# Glutamates and a Lone Arginine: Questions on a Nanobody Interface

One arginine stands out on this target's binding surface, because the helix around it is rich in glutamates. A binder here must satisfy a mostly acidic face without pushing a positive charge against that arginine. The target is an archaeal thioredoxin-like fold domain-containing protein, and the binder is a nanobody.

The structures and binding effects below are computed, not measured; they are plausible, but remain predictions.

Target sequence: MRNKIKVFVKGCRTCEEVLEMLEIGKCSGCELIVLSEEEEIKKYNIKVFPTIIINDKIKIEGKPNFPLICSEELYRFLEKNYSIN

Starting binder: QVQLVESGGGLVQPGGSLRLSCAASGFTISNYRMAWFRQAPGKEREGVSWLRVKIGITTYVDSVKDRFTISRHNANNTVYLQMNMLKPEDTAIYYCAARDIALRRSYGDGFRYWGQGTQVTVSS

Here is the predicted structure of the unmutated complex.
Amino acid sequence: MRNKIKVFVKGCRTCEEVLEMLEIGKCSGCELIVLSEEEEIKKYNIKVFPTIIINDKIKIEGKPNFPLICSEELYRFLEKNYSIN
Amino acid sequence: QVQLVESGGGLVQPGGSLRLSCAASGFTISNYRMAWFRQAPGKEREGVSWLRVKIGITTYVDSVKDRFTISRHNANNTVYLQMNMLKPEDTAIYYCAARDIALRRSYGDGFRYWGQGTQVTVSS
Repeated sequence: MRNKIKVFVKGCRTCEEVLEMLEIGKCSGCELIVLSEEEEIKKYNIKVFPTIIINDKIKIEGKPNFPLICSEELYRFLEKNYSIN
Repeated sequence: QVQLVESGGGLVQPGGSLRLSCAASGFTISNYRMAWFRQAPGKEREGVSWLRVKIGITTYVDSVKDRFTISRHNANNTVYLQMNMLKPEDTAIYYCAARDIALRRSYGDGFRYWGQGTQVTVSS
């Protein structure tokens, strides 16, 4: 299954760390979309940087304290704990 | 000791092209993650493109995807940013940046080395 991973970044140190985590850890078939334009930030009501949105269903604000290595276990964990209500 | 020097900026019309160069000295780019950032007047500096030189992984901010291409020439220890279909909103000072990944895990620190920047102006 292919996931769409949006990451909203500014020029912050934490943003660069999380972007690199995603570059290395995402599944080969997944799409990484890096967003920094104000129009997209306002559209998604992003208040924290970085913010990761996956398939418009999962939202992770800030740097996670867990690995972002693609697996079914990761996505089950994210759906359970980081779903957009 | 470590130095990044950008060049190739200038004034172009909308739809035009420029190629930026970033010459590195004091280290070999092969073990580095290289990046281009830009800062427009009155705005925060933002990432534009990233390259993990050794394995060739490239990443682009969505607003420049398919218009900009990051590349390298290892023998010259240089990174490039080819900018096509330029728009007025691309007007900014462009900075080259580098992070050493050889002695650490793949991620963890931000970019430590920065160039002085080169001005790109897209205007009719």

Both chains are numbered sequentially from their first residue. The arginine is the target's Arg13; the glutamates include Glu16, Glu17, Glu20 and Glu23. Each round is judged against the reference, the best design so far.

## The third loop along the acidic helix

Q: Would tyrosine 107 to phenylalanine, aspartate 109 to glutamate and glycine 110 to serine, all in CDR3, strengthen how the binder grips the target?

A: No, the grip is predicted to be far weaker, and the reference stays. In it, the binder's Tyr107 packs on the target's Glu20, Met21 and Ile24, while Asp109 sits near Glu17, a like charge. The variant has no reliable predicted placement. These are small changes, and the old contacts don't explain so large a drop.

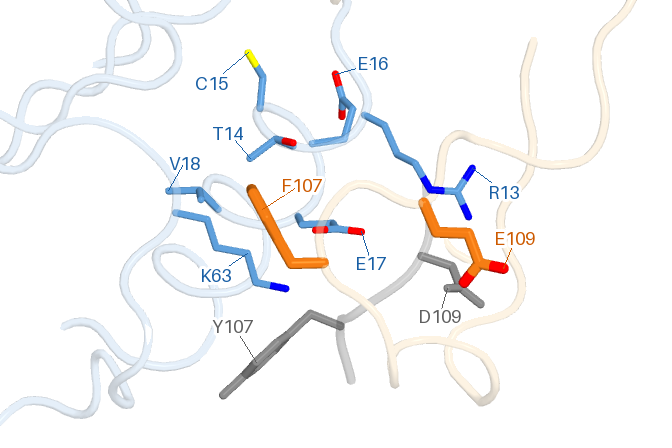
Tyrosine 107 to phenylalanine and aspartate 109 to glutamate near target residues Arg13, Glu16 and Glu17, with old side chains gray, new ones orange and the target blue. Throughout, dashed lines are the polar contacts of just the one model drawn; some don't hold up in repeat predictions, and the text doesn't count them.

Q: Is binding gained or reduced with arginine 33 to lysine in CDR1, plus aspartate 109 to histidine and phenylalanine 111 to asparagine in CDR3?

A: Reduced, by a large predicted margin; the reference is unchanged. Arg33 forms salt bridges with the target's Glu16 and Glu23 and packs on Glu20, and Phe111 packs on Glu16. Lysine keeps the positive charge, but its smaller charged group is probably less suited to serving several glutamates at once.

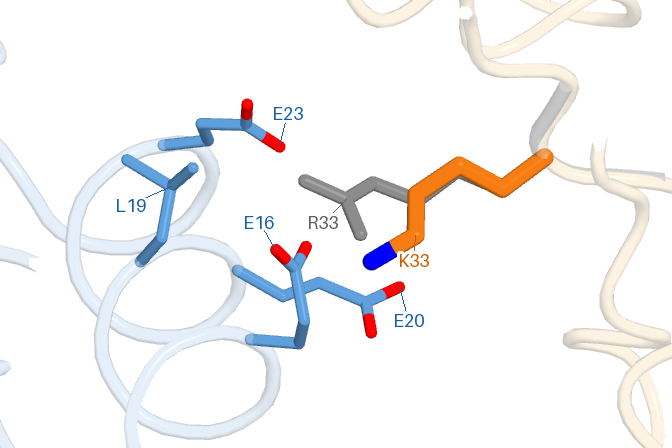
Arginine 33 to lysine, shown with target residues Glu16, Glu20 and Glu23.

Q: Does combining isoleucine 55 to glutamate in CDR2 with arginine 105 to tyrosine, glycine 108 to serine and phenylalanine 111 to aspartate in CDR3 compromise binding relative to the running best?

A: No, it is a predicted improvement, and all four mutations carry forward. Arg105 had no steady contact; Tyr105 packs on the target's Met21 and Ile24. Tyr107 leaves those two residues and packs on Arg13. Asp111 gives up phenylalanine's packing on Glu16, Ser108 only grazes Arg13, and Glu55 touches nothing steadily. Tyrosine's aromatic ring probably suits the greasy patch better than arginine, though the mutations were not separated.

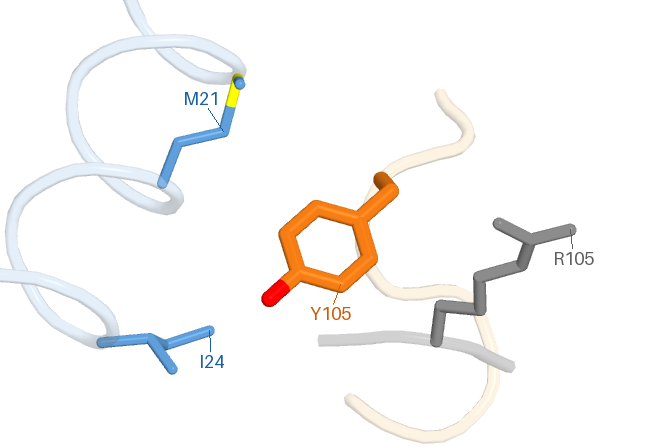
Arginine 105 to tyrosine beside target residues Met21 and Ile24.

Q: Thinking about isoleucine 57 to aspartate in CDR2, with arginine 104 to threonine and tyrosine 107 to phenylalanine in CDR3. Worth it?

A: Probably not; binding is predicted to fall sharply, so the reference stands. There, Ile57 lies near the target's Glu23 and Arg104 near Glu20, both only lightly in touch. Tyr107 packs on Arg13, Glu16 and Glu17 and hydrogen-bonds to Glu20. A likely problem is charge: aspartate 57 would bring a negative group towards Glu23.

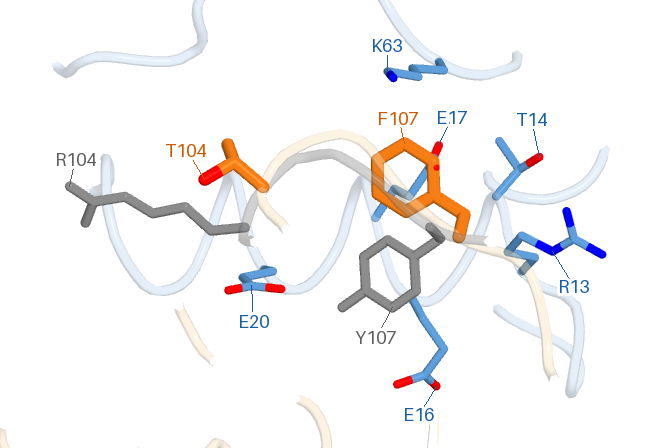
Tyrosine 107 to phenylalanine and arginine 104 to threonine near target residues Arg13, Glu16, Glu17 and Glu20.

Q: Would threonine 59 to tyrosine in CDR2, together with arginine 104 to isoleucine, tyrosine 107 to arginine and aspartate 109 to glutamate in CDR3, leave the binder binding the target any differently from the running best?

A: Yes, much more weakly, by prediction, and nothing carries forward. In the reference, Thr59 hydrogen-bonds to the target's Glu23 and packs on it, while Asp109 forms a salt bridge with Arg13. Arginine at 107 may be unwelcome because it brings a second positive charge towards Arg13.

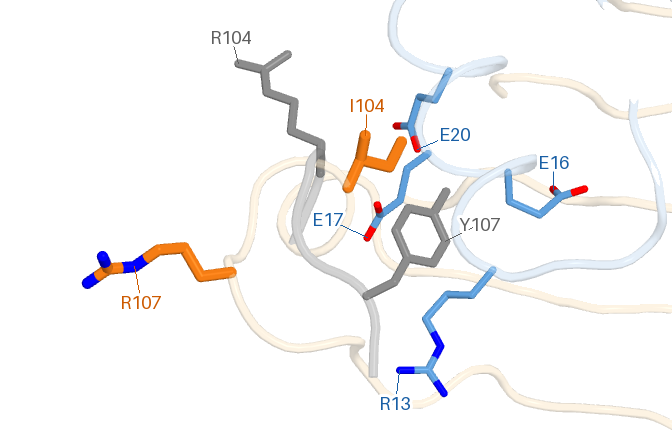
Tyrosine 107 to arginine and arginine 104 to isoleucine near target residues Arg13, Glu16, Glu17 and Glu20.

## Tryptophan 50 and the arginines around it

Q: Were the binder to carry tryptophan 50 to leucine and arginine 52 to methionine in CDR2, and tyrosine 107 to arginine and aspartate 109 to glutamine in CDR3, how would it fare against the target relative to the running best?

A: Likely far worse than the reference, which is kept. Trp50 packs on the target's Glu16, Leu19 and Val34 and hydrogen-bonds to Glu16. Arg52 packs on Ile24 and forms a salt bridge with Glu20; uncharged methionine cannot replace that bridge, which may be part of the loss.

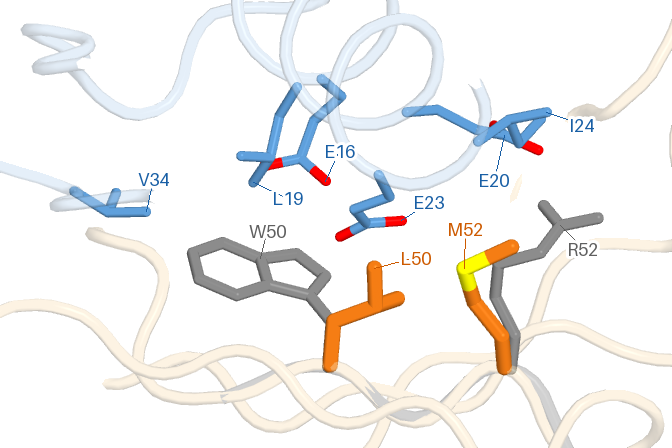
Tryptophan 50 to leucine and arginine 52 to methionine near target residues Glu16, Leu19, Glu20 and Val34.

Q: Would arginine 33 to phenylalanine in CDR1, with arginine 104 to tyrosine and arginine 112 to lysine in CDR3, strengthen how the binder grips the target?

A: No, a much weaker grip is predicted, and the reference holds. Arg104 and Arg112 make only light contact with the target's Glu20 and Glu16. Arg33 is the busier residue, and phenylalanine has no charge with which to answer Glu16 and Glu23, a plausible reason for the fall.

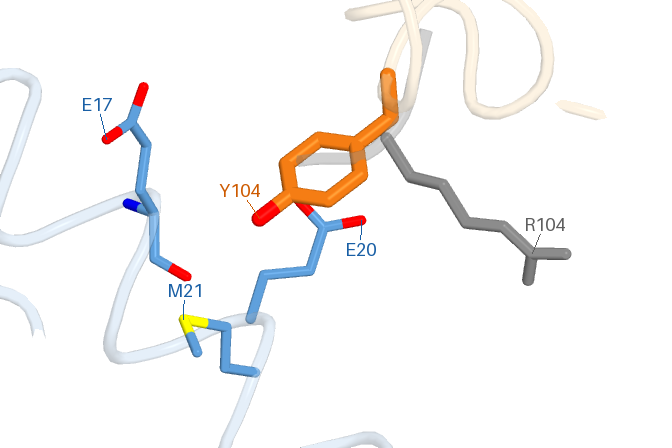
Arginine 104 to tyrosine near target residues Glu17, Glu20 and Met21.

Q: Is binding gained or reduced with tryptophan 50 to glutamine in CDR2, alongside tyrosine 107 to isoleucine, serine 108 to threonine and arginine 112 to isoleucine in CDR3?

A: Reduced, and heavily, according to the model; the reference remains. Glutamine is polar, like the part of tryptophan that hydrogen-bonds, but lacks its broad aromatic surface. That probably leaves the target's Leu19 and Val34 poorly covered. Isoleucine at 107 also cannot make Tyr107's hydrogen bond to Glu20.

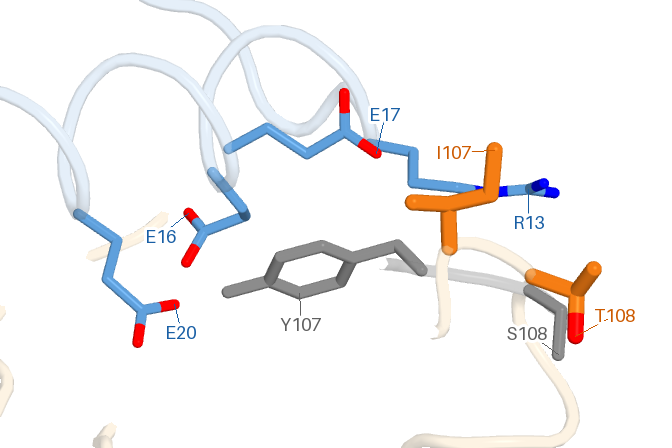
Tyrosine 107 to isoleucine and serine 108 to threonine near target residues Arg13, Glu16, Glu17 and Glu20.

## The third loop between Arg13 and Glu16

Q: Does changing serine 106 to threonine and tyrosine 107 to aspartate, neighbours in CDR3, compromise binding relative to the running best?

A: No, it is predicted to improve it, and both mutations join the reference. Tyr107's contacts disappear, and Asp107 makes no steady ones. In exchange, Thr106 hydrogen-bonds to the target's Arg13 through its own backbone, Tyr105 packs on Glu16 and hydrogen-bonds to its backbone, and Thr59 packs on Leu19. The gain may come from Tyr105 taking over the tyrosine role, but the pair was not split.

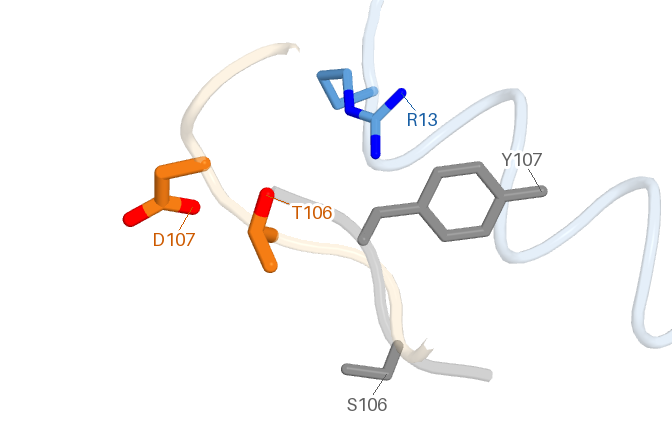
Tyrosine 107 to aspartate and serine 106 to threonine near target residue Arg13.

Q: Thinking about asparagine 31 to glycine in CDR1, with isoleucine 101 to threonine and arginine 112 to tyrosine in CDR3. Worth it?

A: Probably, yes. A gain is predicted, and all three mutations carry forward. Arg112 sat near the target's Arg13, a like charge; Tyr112 instead packs on Glu16 and hydrogen-bonds to it. Trp50 packs on Val34 again. Thr59's packing on Leu19 and the links from Thr106 and Asp109 to Arg13 are lost. Residue 31 has no steady contact before or after, and 101 only skims Glu20. Relief of the arginine clash is a likely contributor, not a proven one.

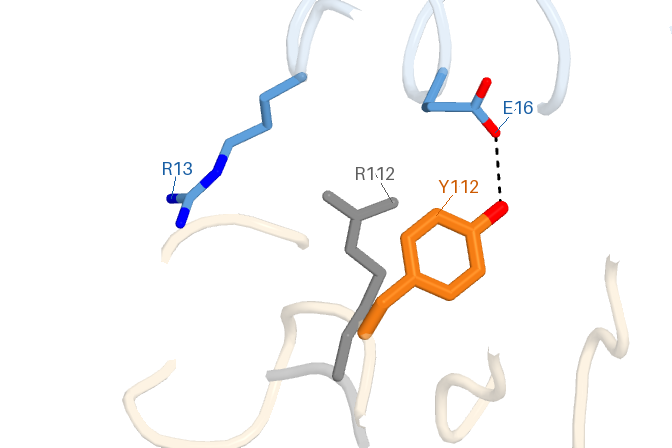
Arginine 112 to tyrosine beside target residues Arg13 and Glu16.

## Polar and aromatic anchors across the loops

Q: Would tryptophan 50 to histidine, isoleucine 57 to arginine and threonine 59 to arginine in CDR2, with tyrosine 112 to arginine in CDR3, leave the binder binding the target any differently from the running best?

A: Yes, far more weakly, as modelled, so the reference is retained. New arginines near the target's Glu23 look attractive on charge alone, yet no dependable placement results. Histidine's ring is smaller than tryptophan's and probably covers Leu19 and Val34 less well.

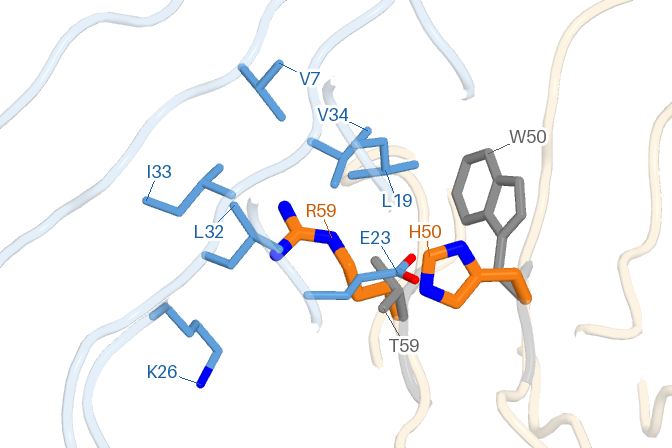
Tryptophan 50 to histidine and threonine 59 to arginine near target residues Leu19, Glu23 and Val34.

Q: Were the binder to carry arginine 33 to tyrosine in CDR1 and tyrosine 105 to arginine in CDR3, how would it fare against the target relative to the running best?

A: Likely far worse than the reference, which stays in place. Tyr105 now packs on the target's Arg13, Glu16 and Glu17 and hydrogen-bonds to Glu20 and to the backbone of Glu16. Arginine there could meet the glutamates, but it also brings positive charge to Arg13, a possible cost.

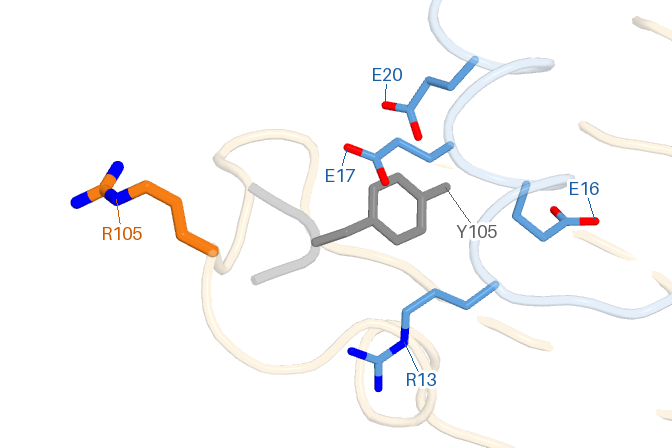
Tyrosine 105 to arginine near target residues Arg13, Glu16, Glu17 and Glu20.

Q: Would arginine 52 to tyrosine in CDR2 and tyrosine 112 to aspartate in CDR3 strengthen how the binder grips the target?

A: No, the prediction is a much weaker grip, and the reference is unchanged. Tyrosine 52 would lack the charge that pairs with the target's Glu20. Aspartate 112 would replace a residue that packs on Glu16 with one of the same charge as Glu16, so repulsion is a reasonable suspicion.

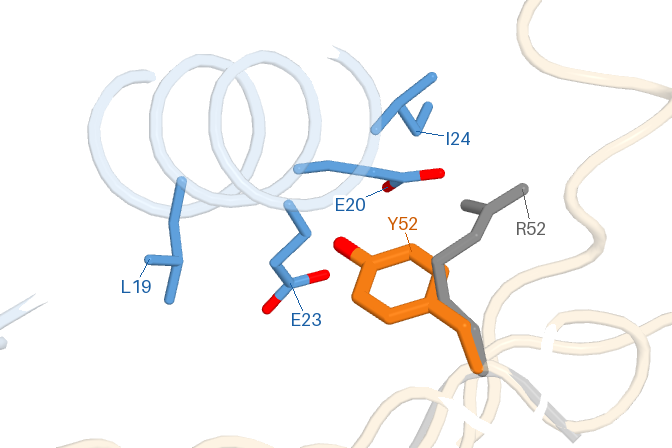
Arginine 52 to tyrosine near target residues Leu19, Glu20, Glu23 and Ile24.

Q: Is binding gained or reduced with isoleucine 57 to tyrosine and threonine 59 to phenylalanine in CDR2, plus arginine 99 to lysine and tyrosine 105 to leucine in CDR3?

A: Reduced, with a large predicted loss; the reference survives. Arg99's salt bridge with the target's Glu20 might tolerate lysine, which is also positive. Leucine 105 is harder to excuse: its side chain cannot hydrogen-bond, so Tyr105's polar links to Glu16 and Glu20 would go.

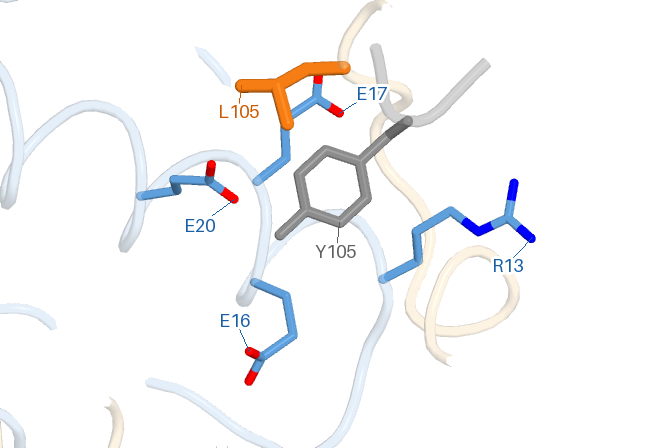
Tyrosine 105 to leucine near target residues Arg13, Glu16, Glu17 and Glu20.

Q: Does pairing arginine 33 to tyrosine in CDR1 with tyrosine 112 to lysine in CDR3 compromise binding relative to the running best?

A: Yes, severely, in the model's estimate, and neither mutation is kept. Tyrosine 33 could still pack or hydrogen-bond, but it carries no positive charge for the salt bridges to the target's Glu16 and Glu23. That is probably a serious loss on so acidic a face.

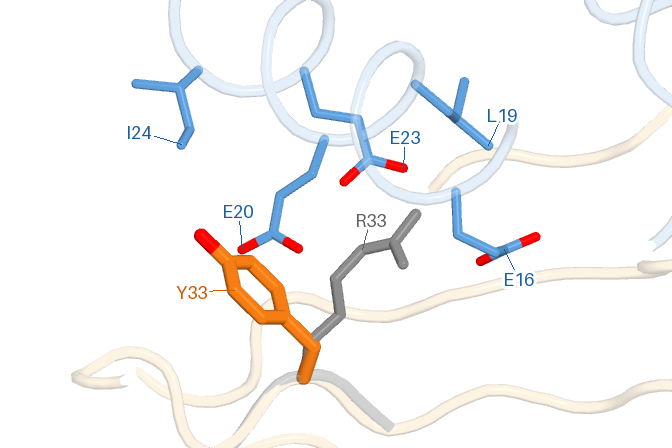
Arginine 33 to tyrosine near target residues Glu16, Glu20 and Glu23.

Q: Thinking about threonine 101 to histidine, tyrosine 105 to glutamate and tyrosine 112 to arginine, all in CDR3. Worth it?

A: Probably not; binding is predicted to drop a long way, and the reference stands. Glutamate 105 would face the target's Glu16, Glu17 and Glu20 with a matching negative charge, where tyrosine offers a neutral ring and a hydroxyl. Repulsion is the likeliest reading.

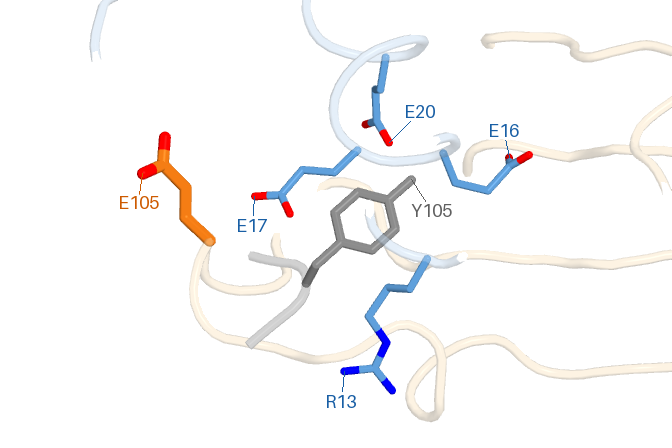
Tyrosine 105 to glutamate near target residues Arg13, Glu16, Glu17 and Glu20.

## What this target wants from a binder

The overall best is the reference set by asparagine 31 to glycine, isoleucine 101 to threonine and arginine 112 to tyrosine, built on the earlier gains. It is predicted to bind far better than the starting design.

Final binder: QVQLVESGGGLVQPGGSLRLSCAASGFTISGYRMAWFRQAPGKEREGVSWLRVKEGITTYVDSVKDRFTISRHNANNTVYLQMNMLKPEDTAIYYCAARDTALRYTDSDGDYYWGQGTQVTVSS

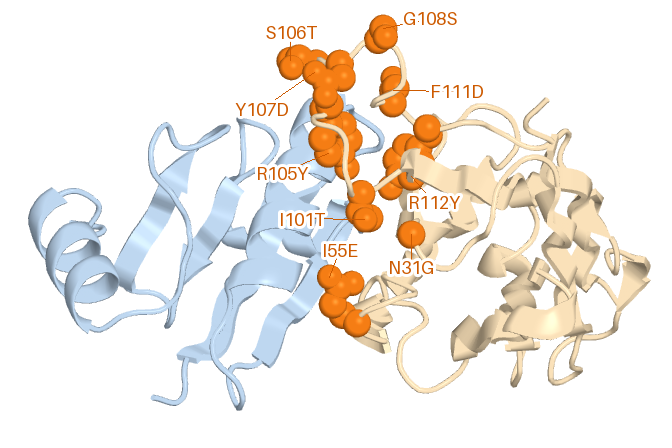
The whole final complex, target pale blue and binder pale orange, with side chains that differ from the start as orange spheres.

The predictions favor arginine at binder positions 33, 52 and 99, facing the target's Glu16, Glu20 and Glu23. Lysine, tried at 33 and 99, fared badly, though always in company. At 50 they favor tryptophan's broad ring over leucine, glutamine or histidine. Thr59, beside Glu23, is best left small and polar on present evidence.

In CDR3, tyrosines at 105 and 112 suit the glutamates by combining a ring with a hydrogen-bonding group. Position 107 depends on its surroundings: aspartate appeared in a gain once Tyr105 was in place. In the final model, Asp111 forms a salt bridge with the target's Arg13, a sensible use for a negative charge.

The framework also contributes: Phe37 packs on Glu16, Glu46 hydrogen-bonds to Ser36, Val61 and Asp62 meet the strand around Val34, and Ser63 holds Glu37. None of these was varied, so their importance is untested.

What the predictions advise against is negative charge facing the glutamates, positive charge crowding Arg13, and greasy replacements for residues that make polar links. Because mutations came in groups, each lesson is a lead to test singly.